Designing a nanobody against an Actinomycetes carrier domain-containing protein

The target is a carrier domain-containing protein from Actinomycetes, possibly a single domain of it: MSTRTPEEIRESLLTLLGGIKRRDVRAALDDDDNFMRALHLDSLDAVELTVQLGAEFGFEFGTEDEDLDALQSLSALTALVAKRAAA

The starting binder is a 126-residue nanobody: QVQLVESGGGPVEAGGSLRLSCAASGRLDFADALAWFRQAPGKEREFLSVLVGFGIATSIADSVKGRFTMSRDPAKITVYLQMNGLKPEDTAVYYCAASPKYSRRLLKNPDFYSDWGQGTQVTVSS

The target site is largely helical, with hydrophobic residues such as M36, A46, F61, L68 and L71, an acidic stretch including E64, D65 and D69, and the basic R37. Numbering runs sequentially along each chain rather than by an antibody scheme. All structures and binding effects here are computed, not measured.

Each variant makes replacements in the incumbent, the best binder so far. At first this is the starting design, which has no reliably predicted position on the target.

After the A57V replacement in CDR2, does binding go down? Yes, it is predicted to. Valine adds branched, hydrophobic bulk, but neither version docks convincingly, so contacts cannot explain the loss.

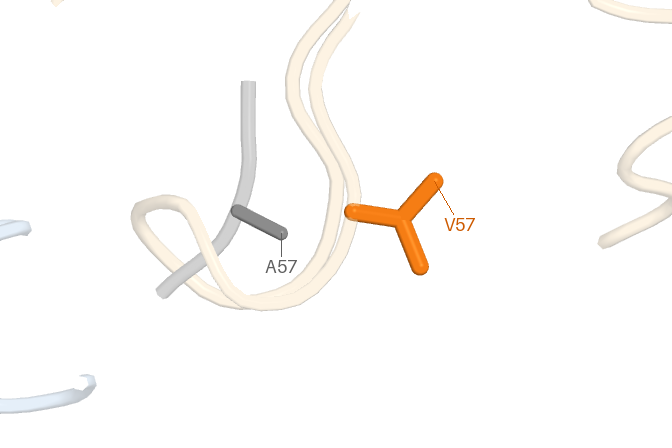
A57V, with the old binder overlaid on the new pose, the old side chain gray and the new orange; target residues, blue elsewhere, are too distant to draw. In every panel, a dashed line is a polar contact in that particular model; the description keeps to bonds found in a majority of the models.

How does A57V affect binding when joined by R104H and L107I in CDR3? Negatively, the prediction suggests. The added replacements largely remove a positive charge and reshape a hydrophobic side chain, and the binder's placement stays uncertain.

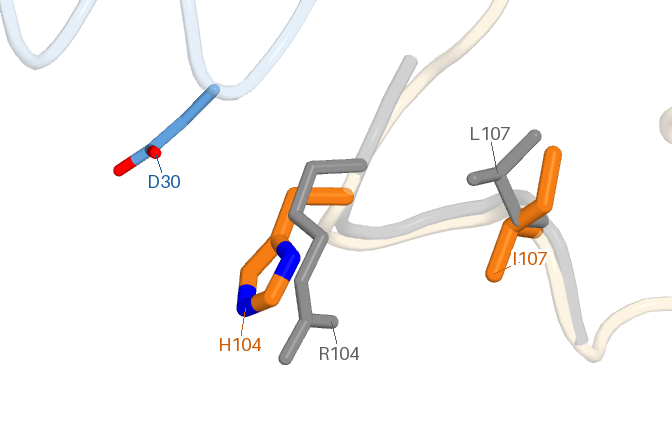
R104H and L107I with target D30, the old binder overlaid on the new pose.

Do G53M and I56M in CDR2, with Y102M in CDR3, damage the interface? Yes, predicted binding suffers. Flexible methionines replace a glycine, a branched side chain and an aromatic ring without producing a dependable pose.

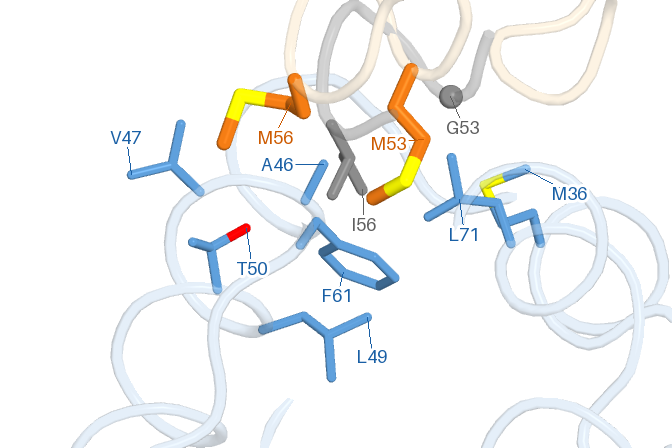
I56M and G53M among target residues including M36, A46, L49, F61 and L71.

Does V50Y in CDR2, combined with Y102I and L107Q, improve binding? No, modelled binding is worse. One loop gains a ring while the other loses one and swaps a leucine for a polar amide. Their effects cannot be separated.

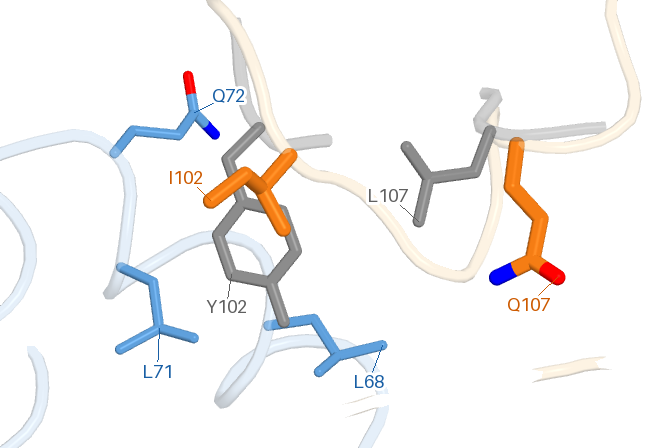
Y102I and L107Q with target L68, L71 and Q72, the old binder overlaid on the new pose.

Would V52W and F54Q in CDR2, plus Y102L, give a better binder than the incumbent? No, a worse one is expected. Aromatic bulk appears at 52 and leaves 54 and 102, with no trustworthy contacts to interpret.

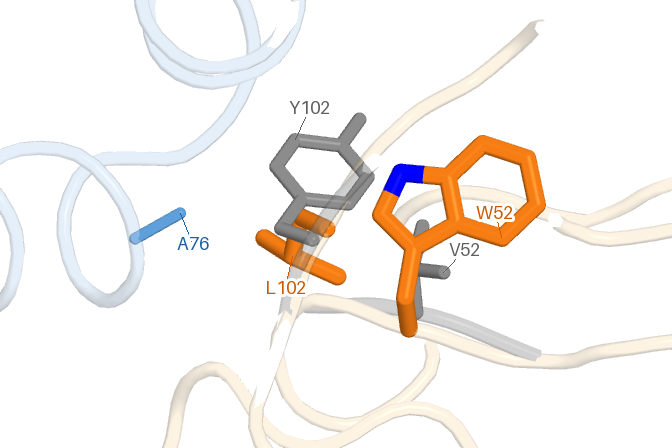
Y102L and V52W with target A76, the old binder overlaid on the new pose.

With F54L alone, does binding drop? Yes, it drops in the prediction. Leucine keeps the position hydrophobic, so the ring's size or flatness may matter, though the pose remains unresolved.

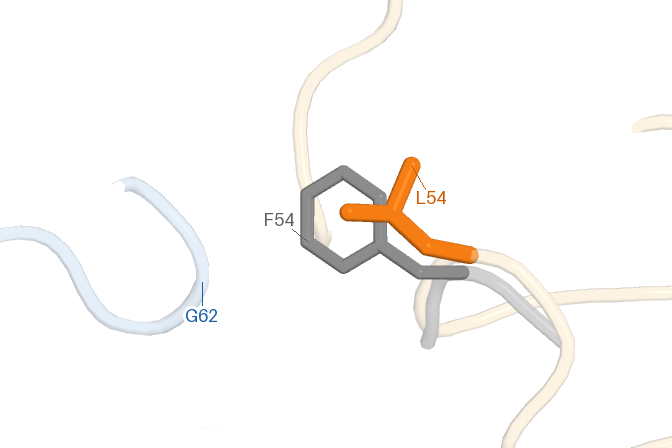
F54L with target G62, the old binder overlaid on the new pose.

After R104H by itself, does binding go down? No, it is predicted to stay about level. A shorter, mostly neutral side chain seems tolerated in this poorly placed binder, but it is not adopted.

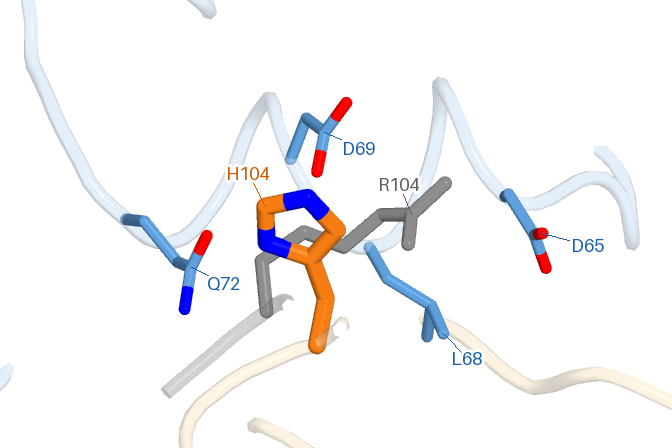
R104H beside target D65, L68, D69 and Q72.

What is the impact of V52F? Most likely negative, as computed. A large ring replaces a compact CDR2 side chain and might crowd its surroundings, but the docking is too uncertain to tell.

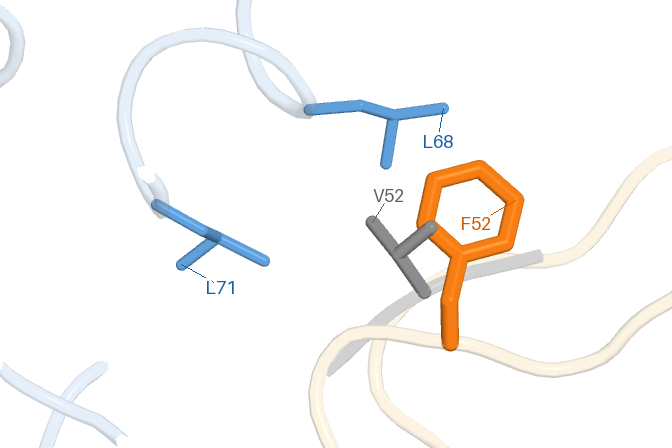
V52F beside target L68 and L71.

Does I56T harm the interface? Yes, binding is expected to suffer. Threonine keeps isoleucine's branching but is smaller and polar, which suggests that hydrophobic bulk is useful here, although no firm pose confirms it.

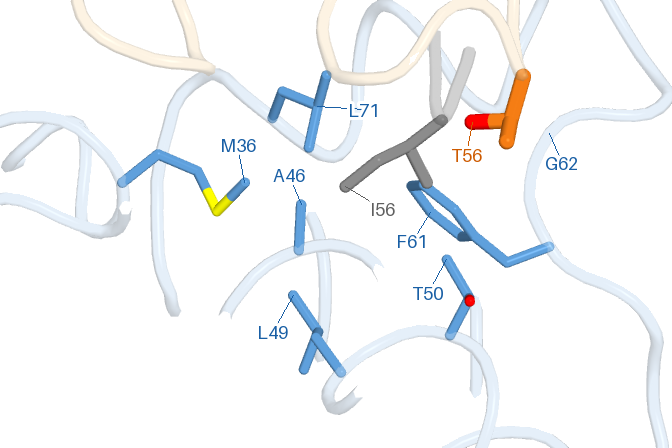
I56T among target residues including A46, L49, F61 and L71.

Do F54A and S59G in CDR2, together with L107Y, improve binding? No, they make predicted binding worse. CDR2 loses bulk and CDR3 gains a ring, again without a credible pose. The starting design remains the incumbent.

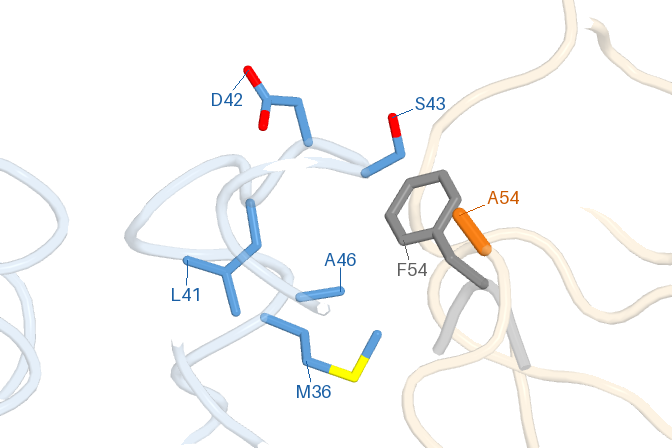
F54A beside target M36, L41, D42, S43 and A46.

Would F30A in CDR1, with A57V and S59L in CDR2, make a better binder? Yes, a far better one is predicted, and it becomes the incumbent. The binder now takes a defined position. Its A30 rests against target M36, V57 nestles among target F61, G62, D67, L68 and L71, and L59 lies along target T63, E64 and D65.

The larger nonpolar side chains plausibly bury more surface, while removing the ring at 30 may let CDR1 approach. No replacement can take the credit alone, and since A57V by itself fares worse, any benefit from it apparently depends on its partners.

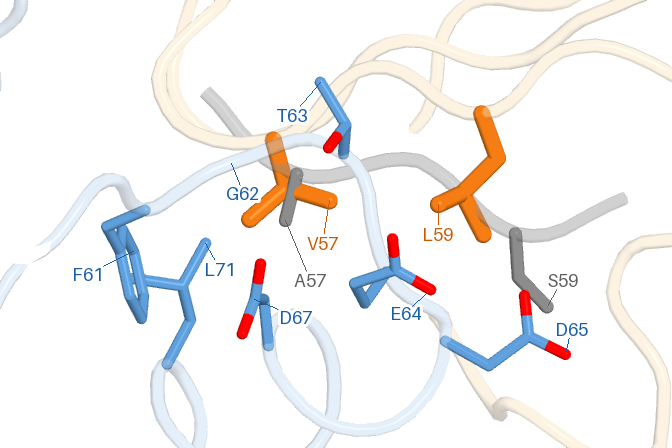
A57V and S59L with target F61 through D65, D67 and L71.

If this incumbent receives A31N in CDR1, F54S and R104G, does binding drop? Yes, predicted binding drops steeply. Binder residue 31 leaves target R37 to touch M36 and hydrogen-bond to its backbone. Serine at 54 keeps contact with target S43 but loses D42. Glycine at 104 gives up arginine's packing on target D65 and D69 and its salt bridge to D69, only grazing the surface.

Elsewhere, binder D29 loses its salt bridge to target R37, and new hydrogen bonds from binder Y102 and R105 evidently do not compensate. Lost charge pairing may contribute, though R104H is neutral in the starting design and no cause is isolated here.

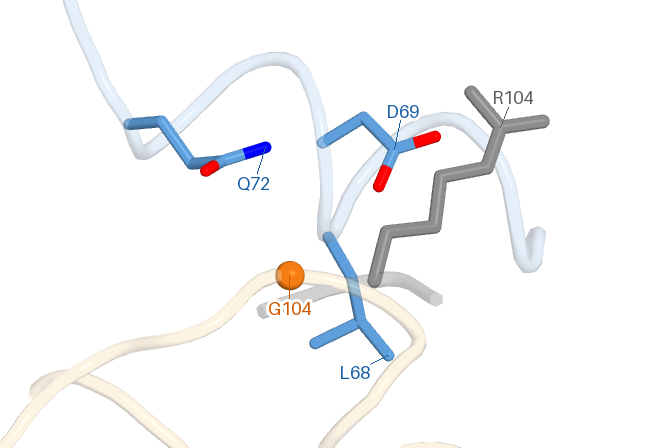
R104G with target L68, D69 and Q72, the old binder overlaid on the new pose.

After A31L, does binding go down? Yes, modelled binding falls. Leucine keeps alanine's contact with target R37 and also reaches N34. However, binder Y102 loses its hydrogen bond to target N34 and its packing on M36, and the backbone of binder P100 loses its bond to target R37. Extra bulk in CDR1 seems to disturb CDR3.

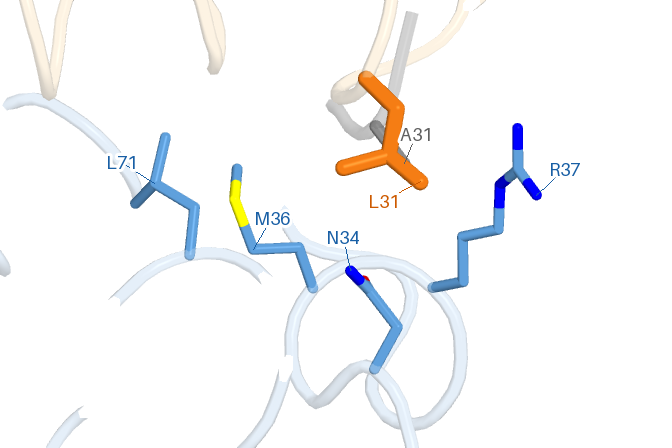
A31L beside target N34, M36, R37 and L71.

How does L107I affect binding? Positively, by prediction, and this variant becomes the incumbent. Both side chains touch target L68, but isoleucine branches closer to the backbone and may adjust the fit. Binder F54 gains contact with target A46, while binder A31 loses R37. These modest shifts only partly explain the gain. The same replacement appears in an earlier losing combination, which shows how little a group's result says about each member.

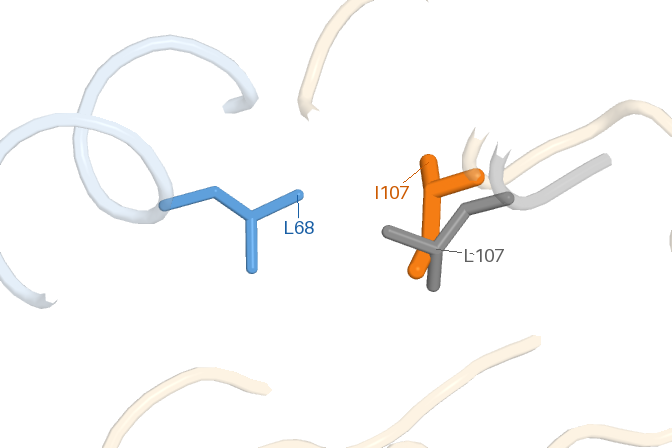
L107I beside target L68.

Does V52L damage the interface? Yes, predicted binding suffers badly. Valine touches target L68 and L71, whereas leucine keeps only L68, and binder F54 loses target A46. As with V52F, a larger side chain fares worse, suggesting a snug space suited to valine.

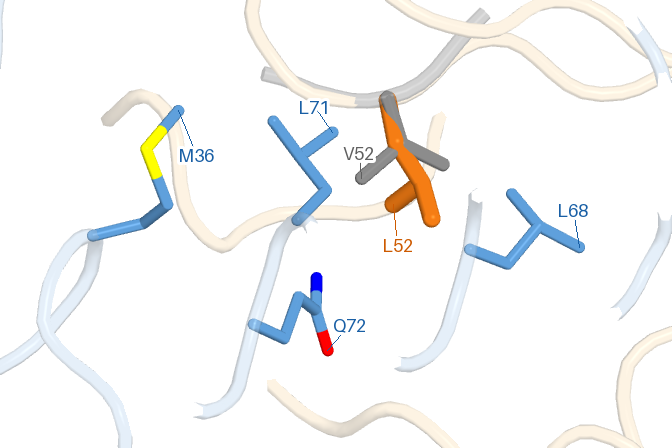
V52L beside target M36, L68, L71 and Q72.

Does D29W in CDR1 improve binding? No, computed binding is worse. The salt bridge to target R37 gives way to packing against target H40 and D42. Binder A30 gains a backbone hydrogen bond with target L41, but binder F54 trades target D42 and A46 for V47, and framework R72 loses its hydrogen bond to target S43. The new contacts appear not to repay those lost.

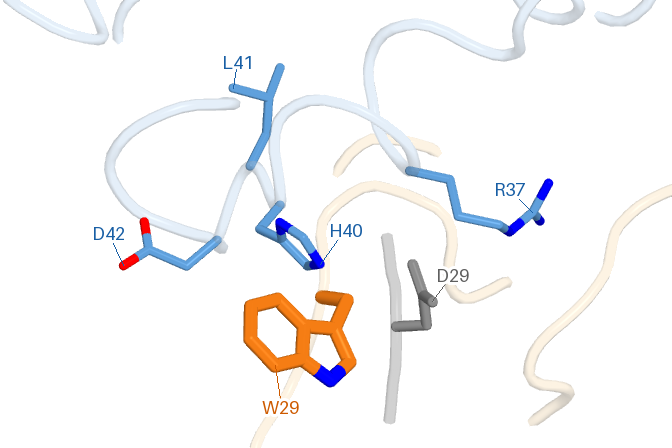
D29W beside target R37, H40, L41 and D42.

Would D29S, F54S and Y102G together give a better binder? No, a far worse one is predicted, and it no longer docks reliably. In the incumbent, D29 pairs with target R37, and F54 covers target D42, S43 and A46. Binder Y102 lies against target M36, L68, L71 and Q72 and hydrogen-bonds with N34, Q72 and the backbone of L71. Removing the charge and both rings probably strips away several anchors, in unknown shares.

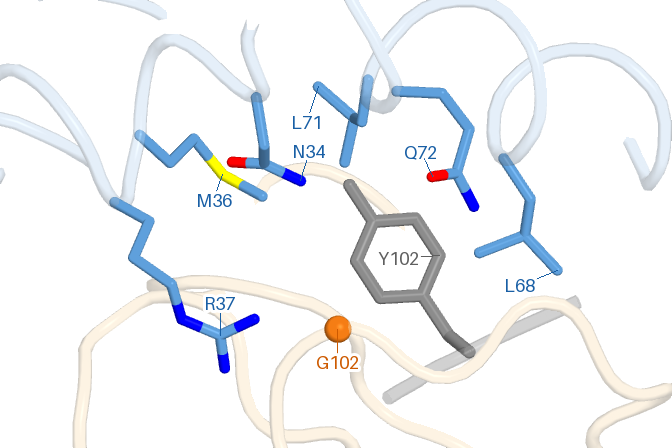
Y102G with target N34, M36, R37, L68, L71 and Q72, the variant overlaid on the incumbent's pose.

With T58L in CDR2, does binding drop? Yes, it drops sharply in the model. The backbone of T58 hydrogen-bonds to that of target G62, whereas leucine makes no lasting contact. The binder shifts, separating its D29, F54 and Y102 from target R37, A46 and L68, respectively. Threonine may help hold the backbone in position for that bond.

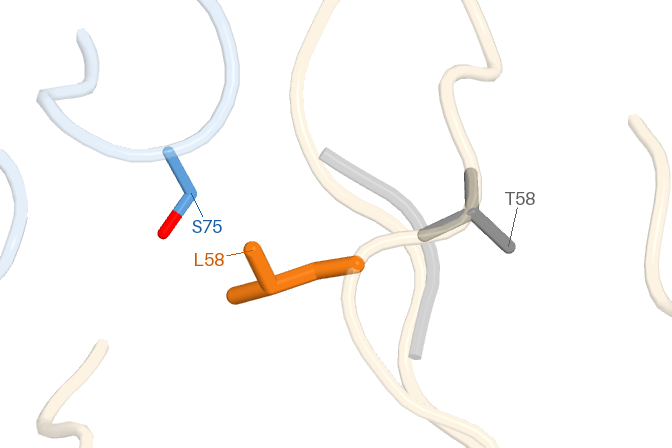
T58L with target S75, the old binder overlaid on the new pose.

The best design overall carries F30A, A57V, S59L and L107I, and is predicted to bind far better than the start, with a well-defined interface: QVQLVESGGGPVEAGGSLRLSCAASGRLDAADALAWFRQAPGKEREFLSVLVGFGIVTLIADSVKGRFTMSRDPAKITVYLQMNGLKPEDTAVYYCAASPKYSRRLIKNPDFYSDWGQGTQVTVSS

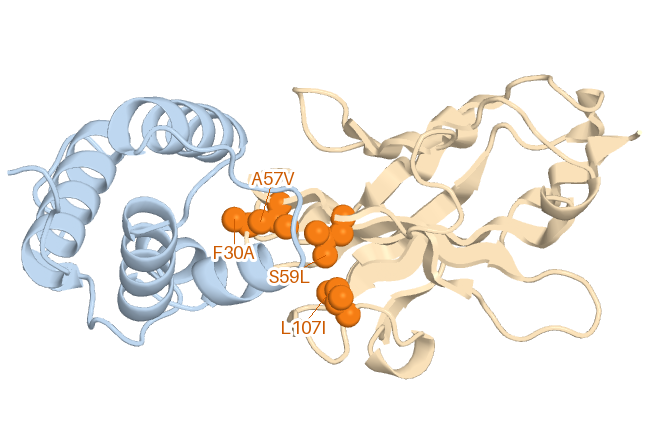
The final complex, with the target pale blue, the binder pale orange and side chains that differ from the start as orange spheres.

Against this target, the predictions favor a closely fitted hydrophobic CDR2: compact valines at 52 and 57 against target L68 and L71, phenylalanine at 54 and isoleucine at 56 by target A46, and leucine at 59 along target T63 to D65. Threonine at 58 supplies the backbone bond to target G62. From the other loops, alanine at 30 meets target M36, isoleucine at 107 meets L68, and tyrosine at 102 combines packing with hydrogen bonds.

Around this core, the favored design matches charges, with binder D29 and D32 facing target R37, R104 facing target D69 and K108 facing target D65, although 32 and 108 are never varied. The predictions argue against enlarging binder positions 31 or 52, trimming 54 or 56, putting leucine at 58, or exchanging the acid at 29 for a bulky ring.